# A nanobody against a bacterial acyl carrier protein

The target is a bacterial acyl carrier protein, a small helical protein of the kind that holds growing acyl chains during biosynthesis. The site runs along a helix and into the loop beyond it, mixing nonpolar residues with charged ones.

Target sequence: MDNIREEIRQYILSQFLPGERSANLQDDTPLLTSGIVDSLGMLRMIGFIEQRFVIEVDAHDATVDNFERIQDIAVFIESKRATRK

Starting nanobody: QVQLVESGGGLVQAGGSLRLSCVVSGSTSSVSINGWYRQAPGKQRELVAAISIRGIITYVDSVKGRFTISKDNAKKTVYLQMNSLKPEDTADYFCNLMMFGDPLYDVWGQGTQVTVSS

This is the structural model for those sequences.
């Protein structure tokens, strides 16, 4: 079913926060402005999202508003899935 | 099976320009990132610039405004235009292709030397 938030959380924990407790990464934790995910990290995360969720992330989609928090990313992915129809 | 071949390195005076090319051969995944990295003697390899297949670009701060990454999909070639070169830019420059699959994996070129004299 819809495990988007949990999949993104596990990706972030494994790639950017090794050894961090999952409880310390909330859905509203800032990712970009906090420095947890740097600009190359953002491109890597977008690549993961495109492959895993079969969506396309264009340059104008790659904004802080869309990728700052796990909750934002989840909403963005849902939106892209809805408009593919 | 995927190979990356860099070219365009050389010796240049400070303030000069060079254009690096990276030709990608073989079958690549539909989701990928091309990058240019550099490594000076005794230092760790660092990102210079990266471009996704959809054109999302990032640069390290020290090269912003001086370097431009671009990609020609028809020629399967990634470029790094380097202007206003400084001695600090002296390094081996490596092309990278990060391919997204399960698992993710990288391919690296052999590198091309850029030497900037004062």
């Amino acid at each position: 079913m819809d495990n988007i938030r949990e999949e993104i959380r596990q990706y972030i924990l494994s790639q950017f926060l090794p050894g961090e407790r999952s409880a310390n990464l909330q859905d509203d934790t800032p990712l970009l402005t906090s420095g947890i995910v740097d600009s190359l990290g953002m491109l890597r995360m977008i690549g993961f999202i495109e492959q895993r969720f079969v969506i396309e992330v264009d340059a104008h989609d790659a904004t802080v508003d869309n990728f700052e928090r796990i909750q934002d990313i989840a909403v963005f992915i849902e939106s892209k899935r809805a408009t593919r129809k | 099976q995927v190979q990356l071949v860099e070219s365009g390195g050389g010796l240049v005076q400070a303030g000069g320009s060079l254009r690096l090319s990276c030709v990608v051969s073989g079958s690549t995944s539909s989701v990928s990132i091309n990058g240019w990295y550099r490594q000076a003697p005794g230092k760790q390899r660092e990102l210079v610039a990266a471009i996704s297949i959809r054109g999302i670009i990032t640069y390290v701060d020290s090269v912003k405004g001086r370097f431009t990454i671009s990609k020609d999909n028809a020629k399967k070639t990634v470029y790094l235009q380097m202007n206003s070169l400084k001695p600090e830019d002296t390094a081996d420059y490596f092309c990278n292709l990060m391919m997204f699959g399960d698992p993710l994996y990288d391919v690296w070129g052999q590198g091309t030397q850029v030497t900037v004299s004062s």

All structures and binding outcomes here are computed, and none has been measured. Residues are numbered sequentially along each chain, without an antibody numbering scheme.

At the start, the nanobody's CDR1 rests V31 against target G47 and E50, and I33 against target L43 and R44. Framework L47 meets target L40. In CDR2, R54 forms salt bridges with target E50 and E56, I56 lies between the helix and the loop, and T58 hydrogen-bonds to target S39. In CDR3, M98 and F100 both touch target R44.

Each candidate is a set of nanobody edits to the current lead, the best design so far, and is compared with it.

## The two ends of the helix

The first candidate, V31Q/G101F, has much lower predicted affinity than the starting design. V31 lies against target G47 and E50, while G101 in CDR3 only grazes target Q51. Both replacements are larger and may crowd the helix, but the candidate cannot be placed reliably, so the cause is uncertain.

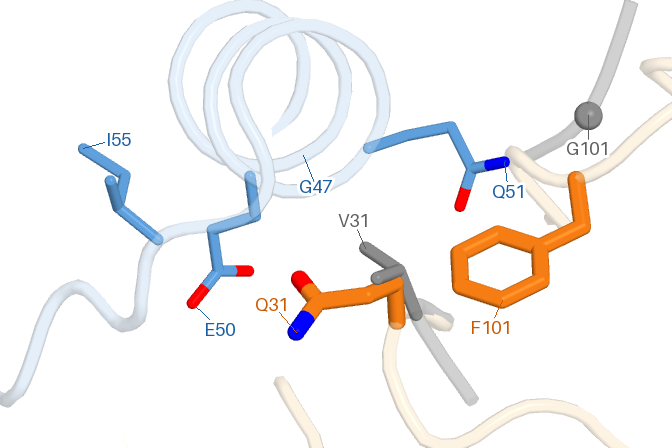
V31Q/G101F laid onto the earlier pose near target G47, E50 and Q51, with old side chains gray, new ones orange and target residues blue. These views use one predicted model apiece and draw its polar contacts as dashes; the description keeps to bonds found in a majority of the models.

T58I is predicted to be helpful. Threonine touches target S39 and L43 and hydrogen-bonds to S39. Isoleucine gives up that bond, keeps both contacts and also reaches target L40. Beside two leucines, extra nonpolar surface appears to be worth more than a hydroxyl. This candidate becomes the current lead.

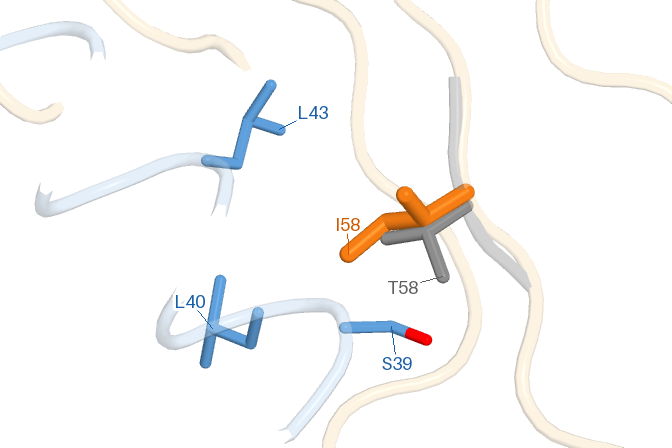
T58I beside target S39, L40 and L43.

## The helix face and the adjoining loop

F100Y/G101D scores far below the current lead. F100 covers target R44, G47, F48 and Q51. Tyrosine keeps the first three and gains a hydrogen bond from its backbone to target Y11, but neither it nor D101 holds Q51. Elsewhere, V31 loses target E50, and R54 and I56 lose target V57. Despite a few new contacts, the shifted interface seems to fit less well.

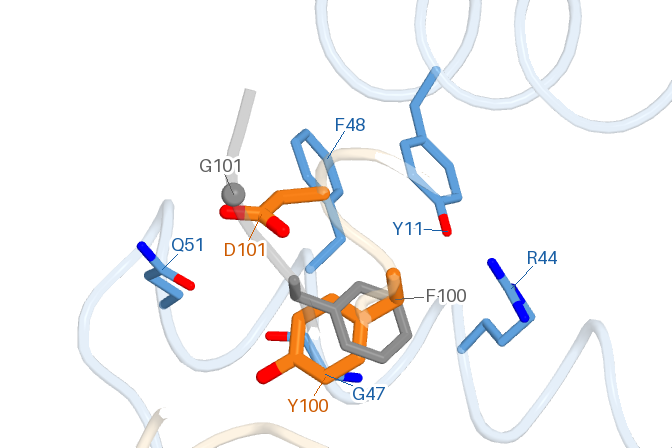
F100Y/G101D near target Y11, R44, G47, F48 and Q51, with the old binder laid onto the new pose.

S52L/F100S is a much poorer predicted binder and yields no trustworthy pose. Leucine adds bulk where S52, in CDR2, already meets target L43, and serine removes the ring that covers the helix. Either could be responsible.

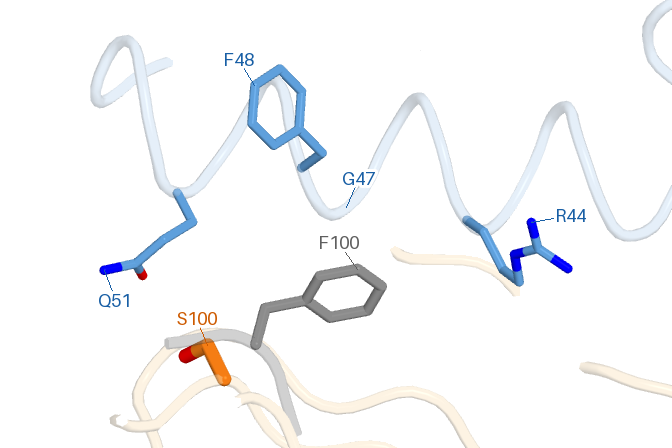
F100S laid onto the earlier pose near target R44, G47, F48 and Q51.

Predicted affinity is also far lower for A50P/I56V/G101D, whose placement is uncertain. In the current lead, A50 brushes target L43, and I56 touches target L43, I46, V57, D58, A59 and A62. Valine shortens that well-connected side chain, proline may distort the strand at the base of CDR2, and aspartate restricts a flexible CDR3 position.

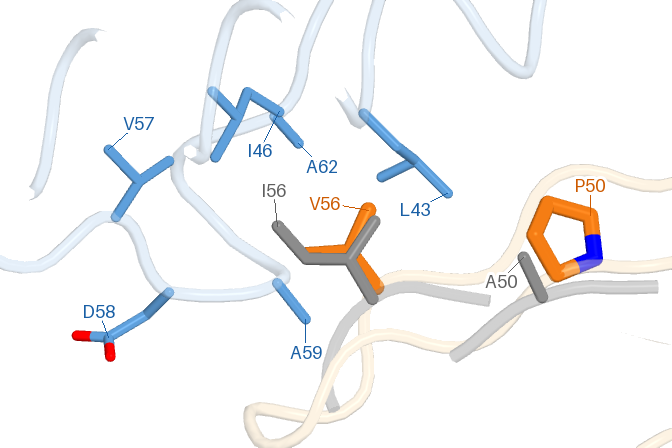
I56V and A50P near target L43, I46, V57, D58, A59 and A62.

S52I/F100W/G101K is predicted to be very harmful. All three side chains grow at positions facing the helix, and lysine brings positive charge to the loop that covers target R44. Crowding is plausible, though there is no dependable pose to confirm it.

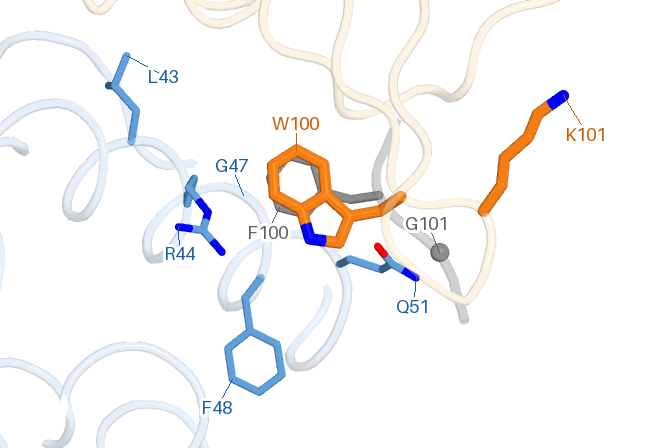
F100W and G101K near target L43, R44, G47, F48 and Q51.

G55T/I56L/G101S scores well below the current lead. L56 keeps target I46, A59 and A62 but loses L43, V57 and D58. Neither T55 nor S101 retains the light contact its glycine made. Leucine is the same size as isoleucine but branches farther from the backbone, so shape may matter here, although the two lost glycines could also contribute.

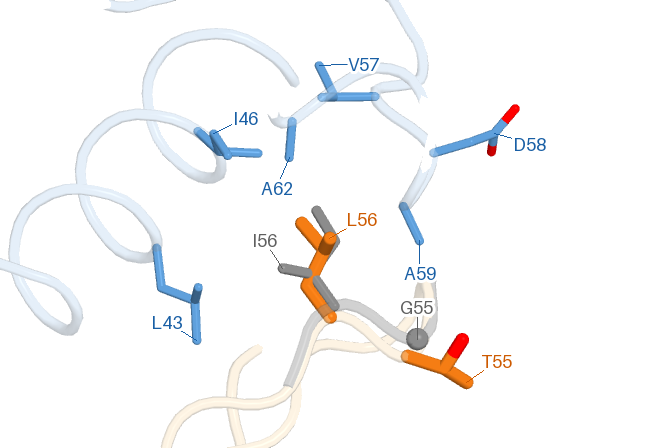
I56L and G55T near target L43, I46, V57, D58, A59 and A62.

## Around target R44 and L43

With S32Y/S52T/M98E, predicted affinity is higher. E98 lies along target R44 as methionine did and adds a salt bridge. T52 keeps the contact with target L43, while CDR1 position 32 makes no lasting contact before or after. Charge pairing is the most visible explanation, but no candidate tests it alone. All three edits pass into the current lead.

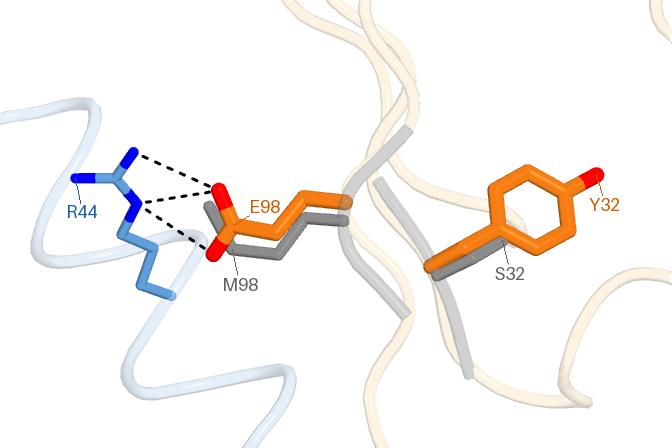
M98E and S32Y, with target R44.

A50L/I56V is a far poorer predicted binder. L50 makes fuller contact with target L43 than alanine did, and V31 gains target Q51. However, V56 keeps only target L43 and A62 and lets go of I46, V57, D58 and A59. The added contacts apparently fail to make up for that loss, or L50 itself gets in the way.

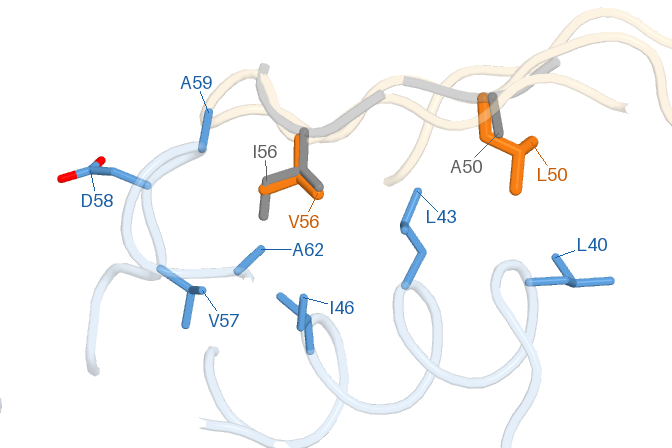
I56V and A50L near target L40, L43, I46 and the loop residues V57, D58, A59 and A62.

E98D/G101N is predicted to be strongly harmful. The shorter aspartate still forms the salt bridge but no longer lies against target R44. N101 and V31 settle against target Q51, while F100 loses target F48. Keeping the charge pair is not sufficient here, perhaps because the ring at 100 is displaced.

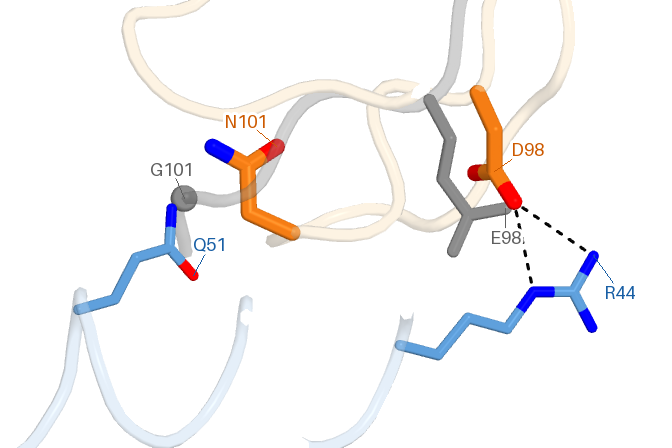
G101N and E98D beside target R44 and Q51.

## CDR2 at the acidic edge, and the flanks of CDR3

T52D/R54A/I56L scores below the current lead. D52 gives up the contact with target L43 and sits near target E50, where like charges should repel. A54 loses arginine's salt bridge to target E56 and only skims the loop. L56 retains just target L43 and A62. Any of these could contribute.

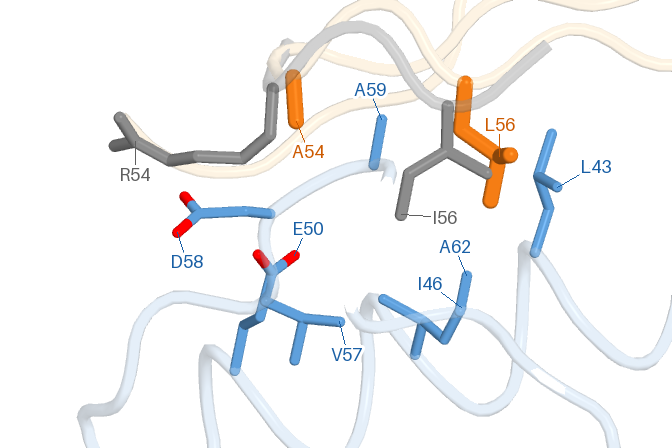
I56L and R54A near target L43, I46, E50, V57, D58, A59 and A62.

R54G/I58V is predicted to be harmless, leaving affinity about the same. Glycine drops the salt bridge to target E56 and lightly touches target V57, D58 and A59. V58 keeps target S39 and L43 but loses L40. The salt bridge thus looks dispensable, as charge pairs exposed to water often are. The current lead stays unchanged.

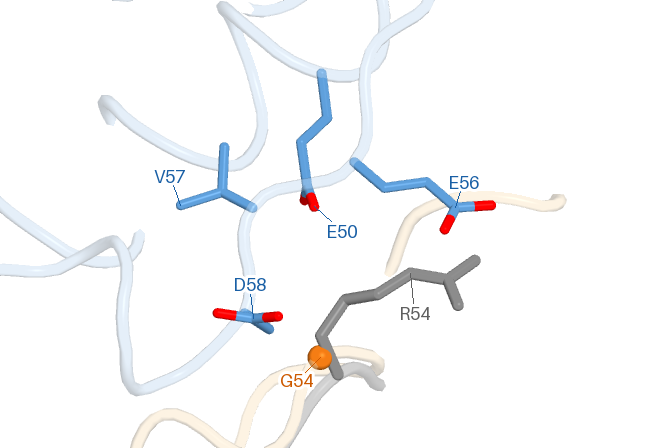
R54G near target E50, E56, V57 and D58.

D106E scores level with the current lead and is not carried forward. Neither acid at this CDR3 position holds a contact with the target. E98 loses its close fit along target R44, with no evident cost.

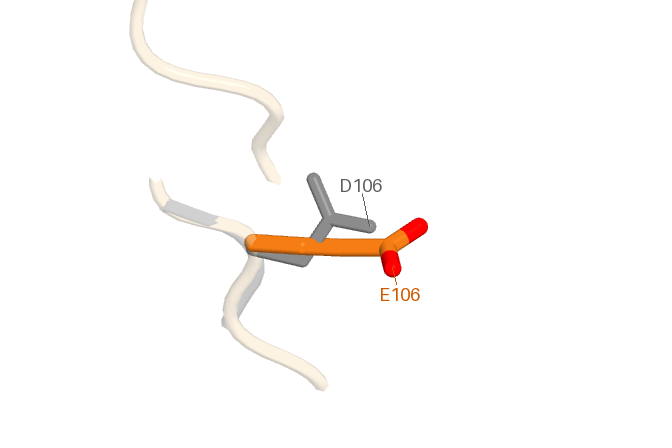
D106E, with no target residue close enough to be drawn.

I53S/R54G is a better predicted binder and becomes the current lead. I53 has no stable target contact, whereas serine just reaches target E50. G54 again trades the salt bridge for a light touch on the loop. I56 loses target A59, and E98 fits less closely against target R44. The contacts do not explain the gain, though a smaller, more flexible CDR2 tip may settle more easily.

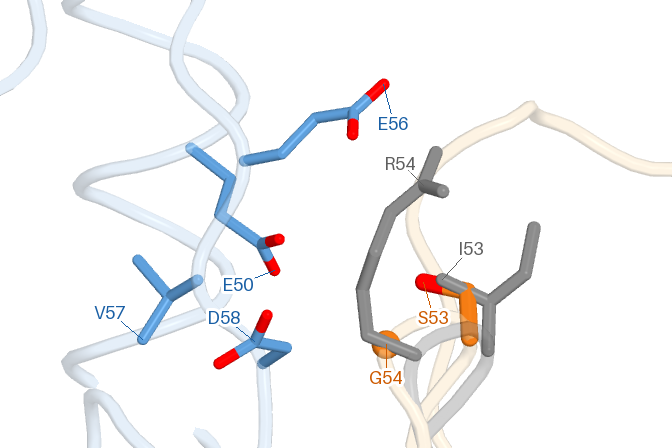
R54G and I53S near target E50, E56, V57 and D58.

Predicted affinity is lower with G54R/F100Y. The restored arginine forms salt bridges with target E56 and D58, and I56 regains target A59. Y100 hydrogen-bonds to the backbone of target R44, but of phenylalanine's close contacts with R44, G47 and F48, it keeps only G47. The new polar bonds may not repay the lost coverage.

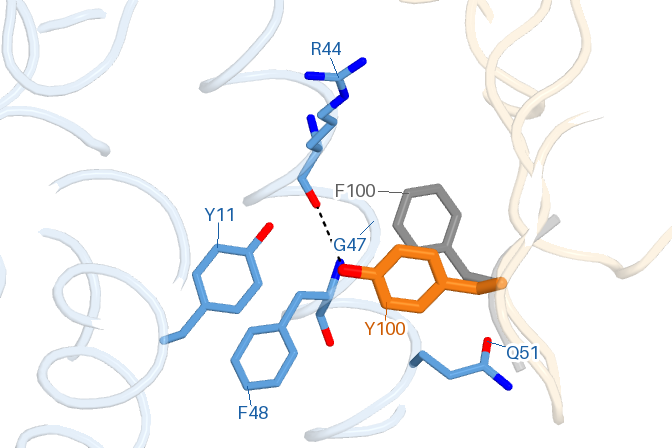
F100Y near target Y11, R44, G47, F48 and Q51.

G55T/F100L/G101E scores far below the current lead. T55 grazes target A59 as glycine did. L100 reaches only target G47, E101 loses touch with target Q51, and V31 loses target E50. Leucine is nonpolar but seems unable to span the helix as a flat ring does, and replacing the glycines may add strain.

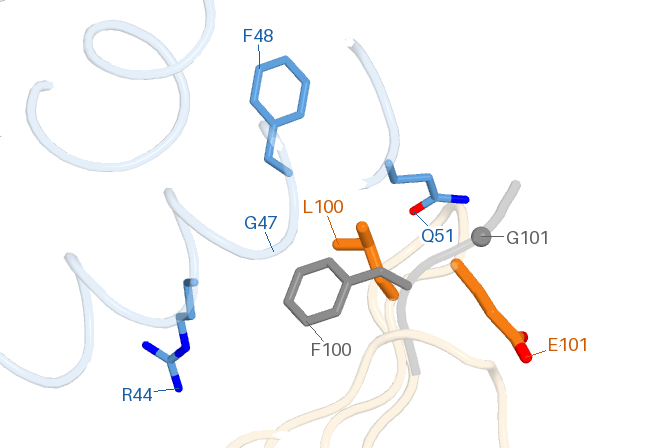
F100L and G101E near target R44, G47, F48 and Q51.

## What this target wants

The best design carries S32Y/S52T/I53S/R54G/T58I/M98E. It is a far better predicted binder than the starting nanobody, and its interface is modelled with confidence.

Final nanobody: QVQLVESGGGLVQAGGSLRLSCVVSGSTSSVYINGWYRQAPGKQRELVAAITSGGIIIYVDSVKGRFTISKDNAKKTVYLQMNSLKPEDTADYFCNLEMFGDPLYDVWGQGTQVTVSS

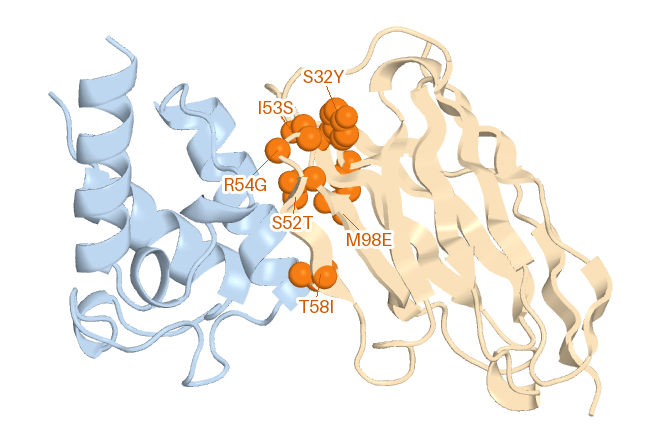
The final complex, with the target pale blue, the binder pale orange and side chains that differ from the start as orange spheres.

The predictions favor a mostly nonpolar surface around target L40, L43 and I46. Nanobody I56 links the helix to the loop, and I58 covers target S39, L40 and L43. T58I is the only gain traced to a single edit, though valine at 58 is tolerated alongside R54G. V31, I33, framework L47 and a small, uncharged T52 complete this surface.

In CDR3, the predictions favor phenylalanine at 100, spanning target R44, G47 and F48, and glutamate at 98 to pair with R44. At the CDR2 tip, serine at 53 with glycine at 54 is preferred, and salt bridges to the target's acidic edge appear optional.

The changes to avoid are replacing I56 or F100, even with close relatives, substituting G55, G101 or A50, and placing a bulky or acidic side chain at 52. Every such candidate has lower predicted affinity, but each carries several edits, so these warnings rest on recurring patterns and not on isolated tests.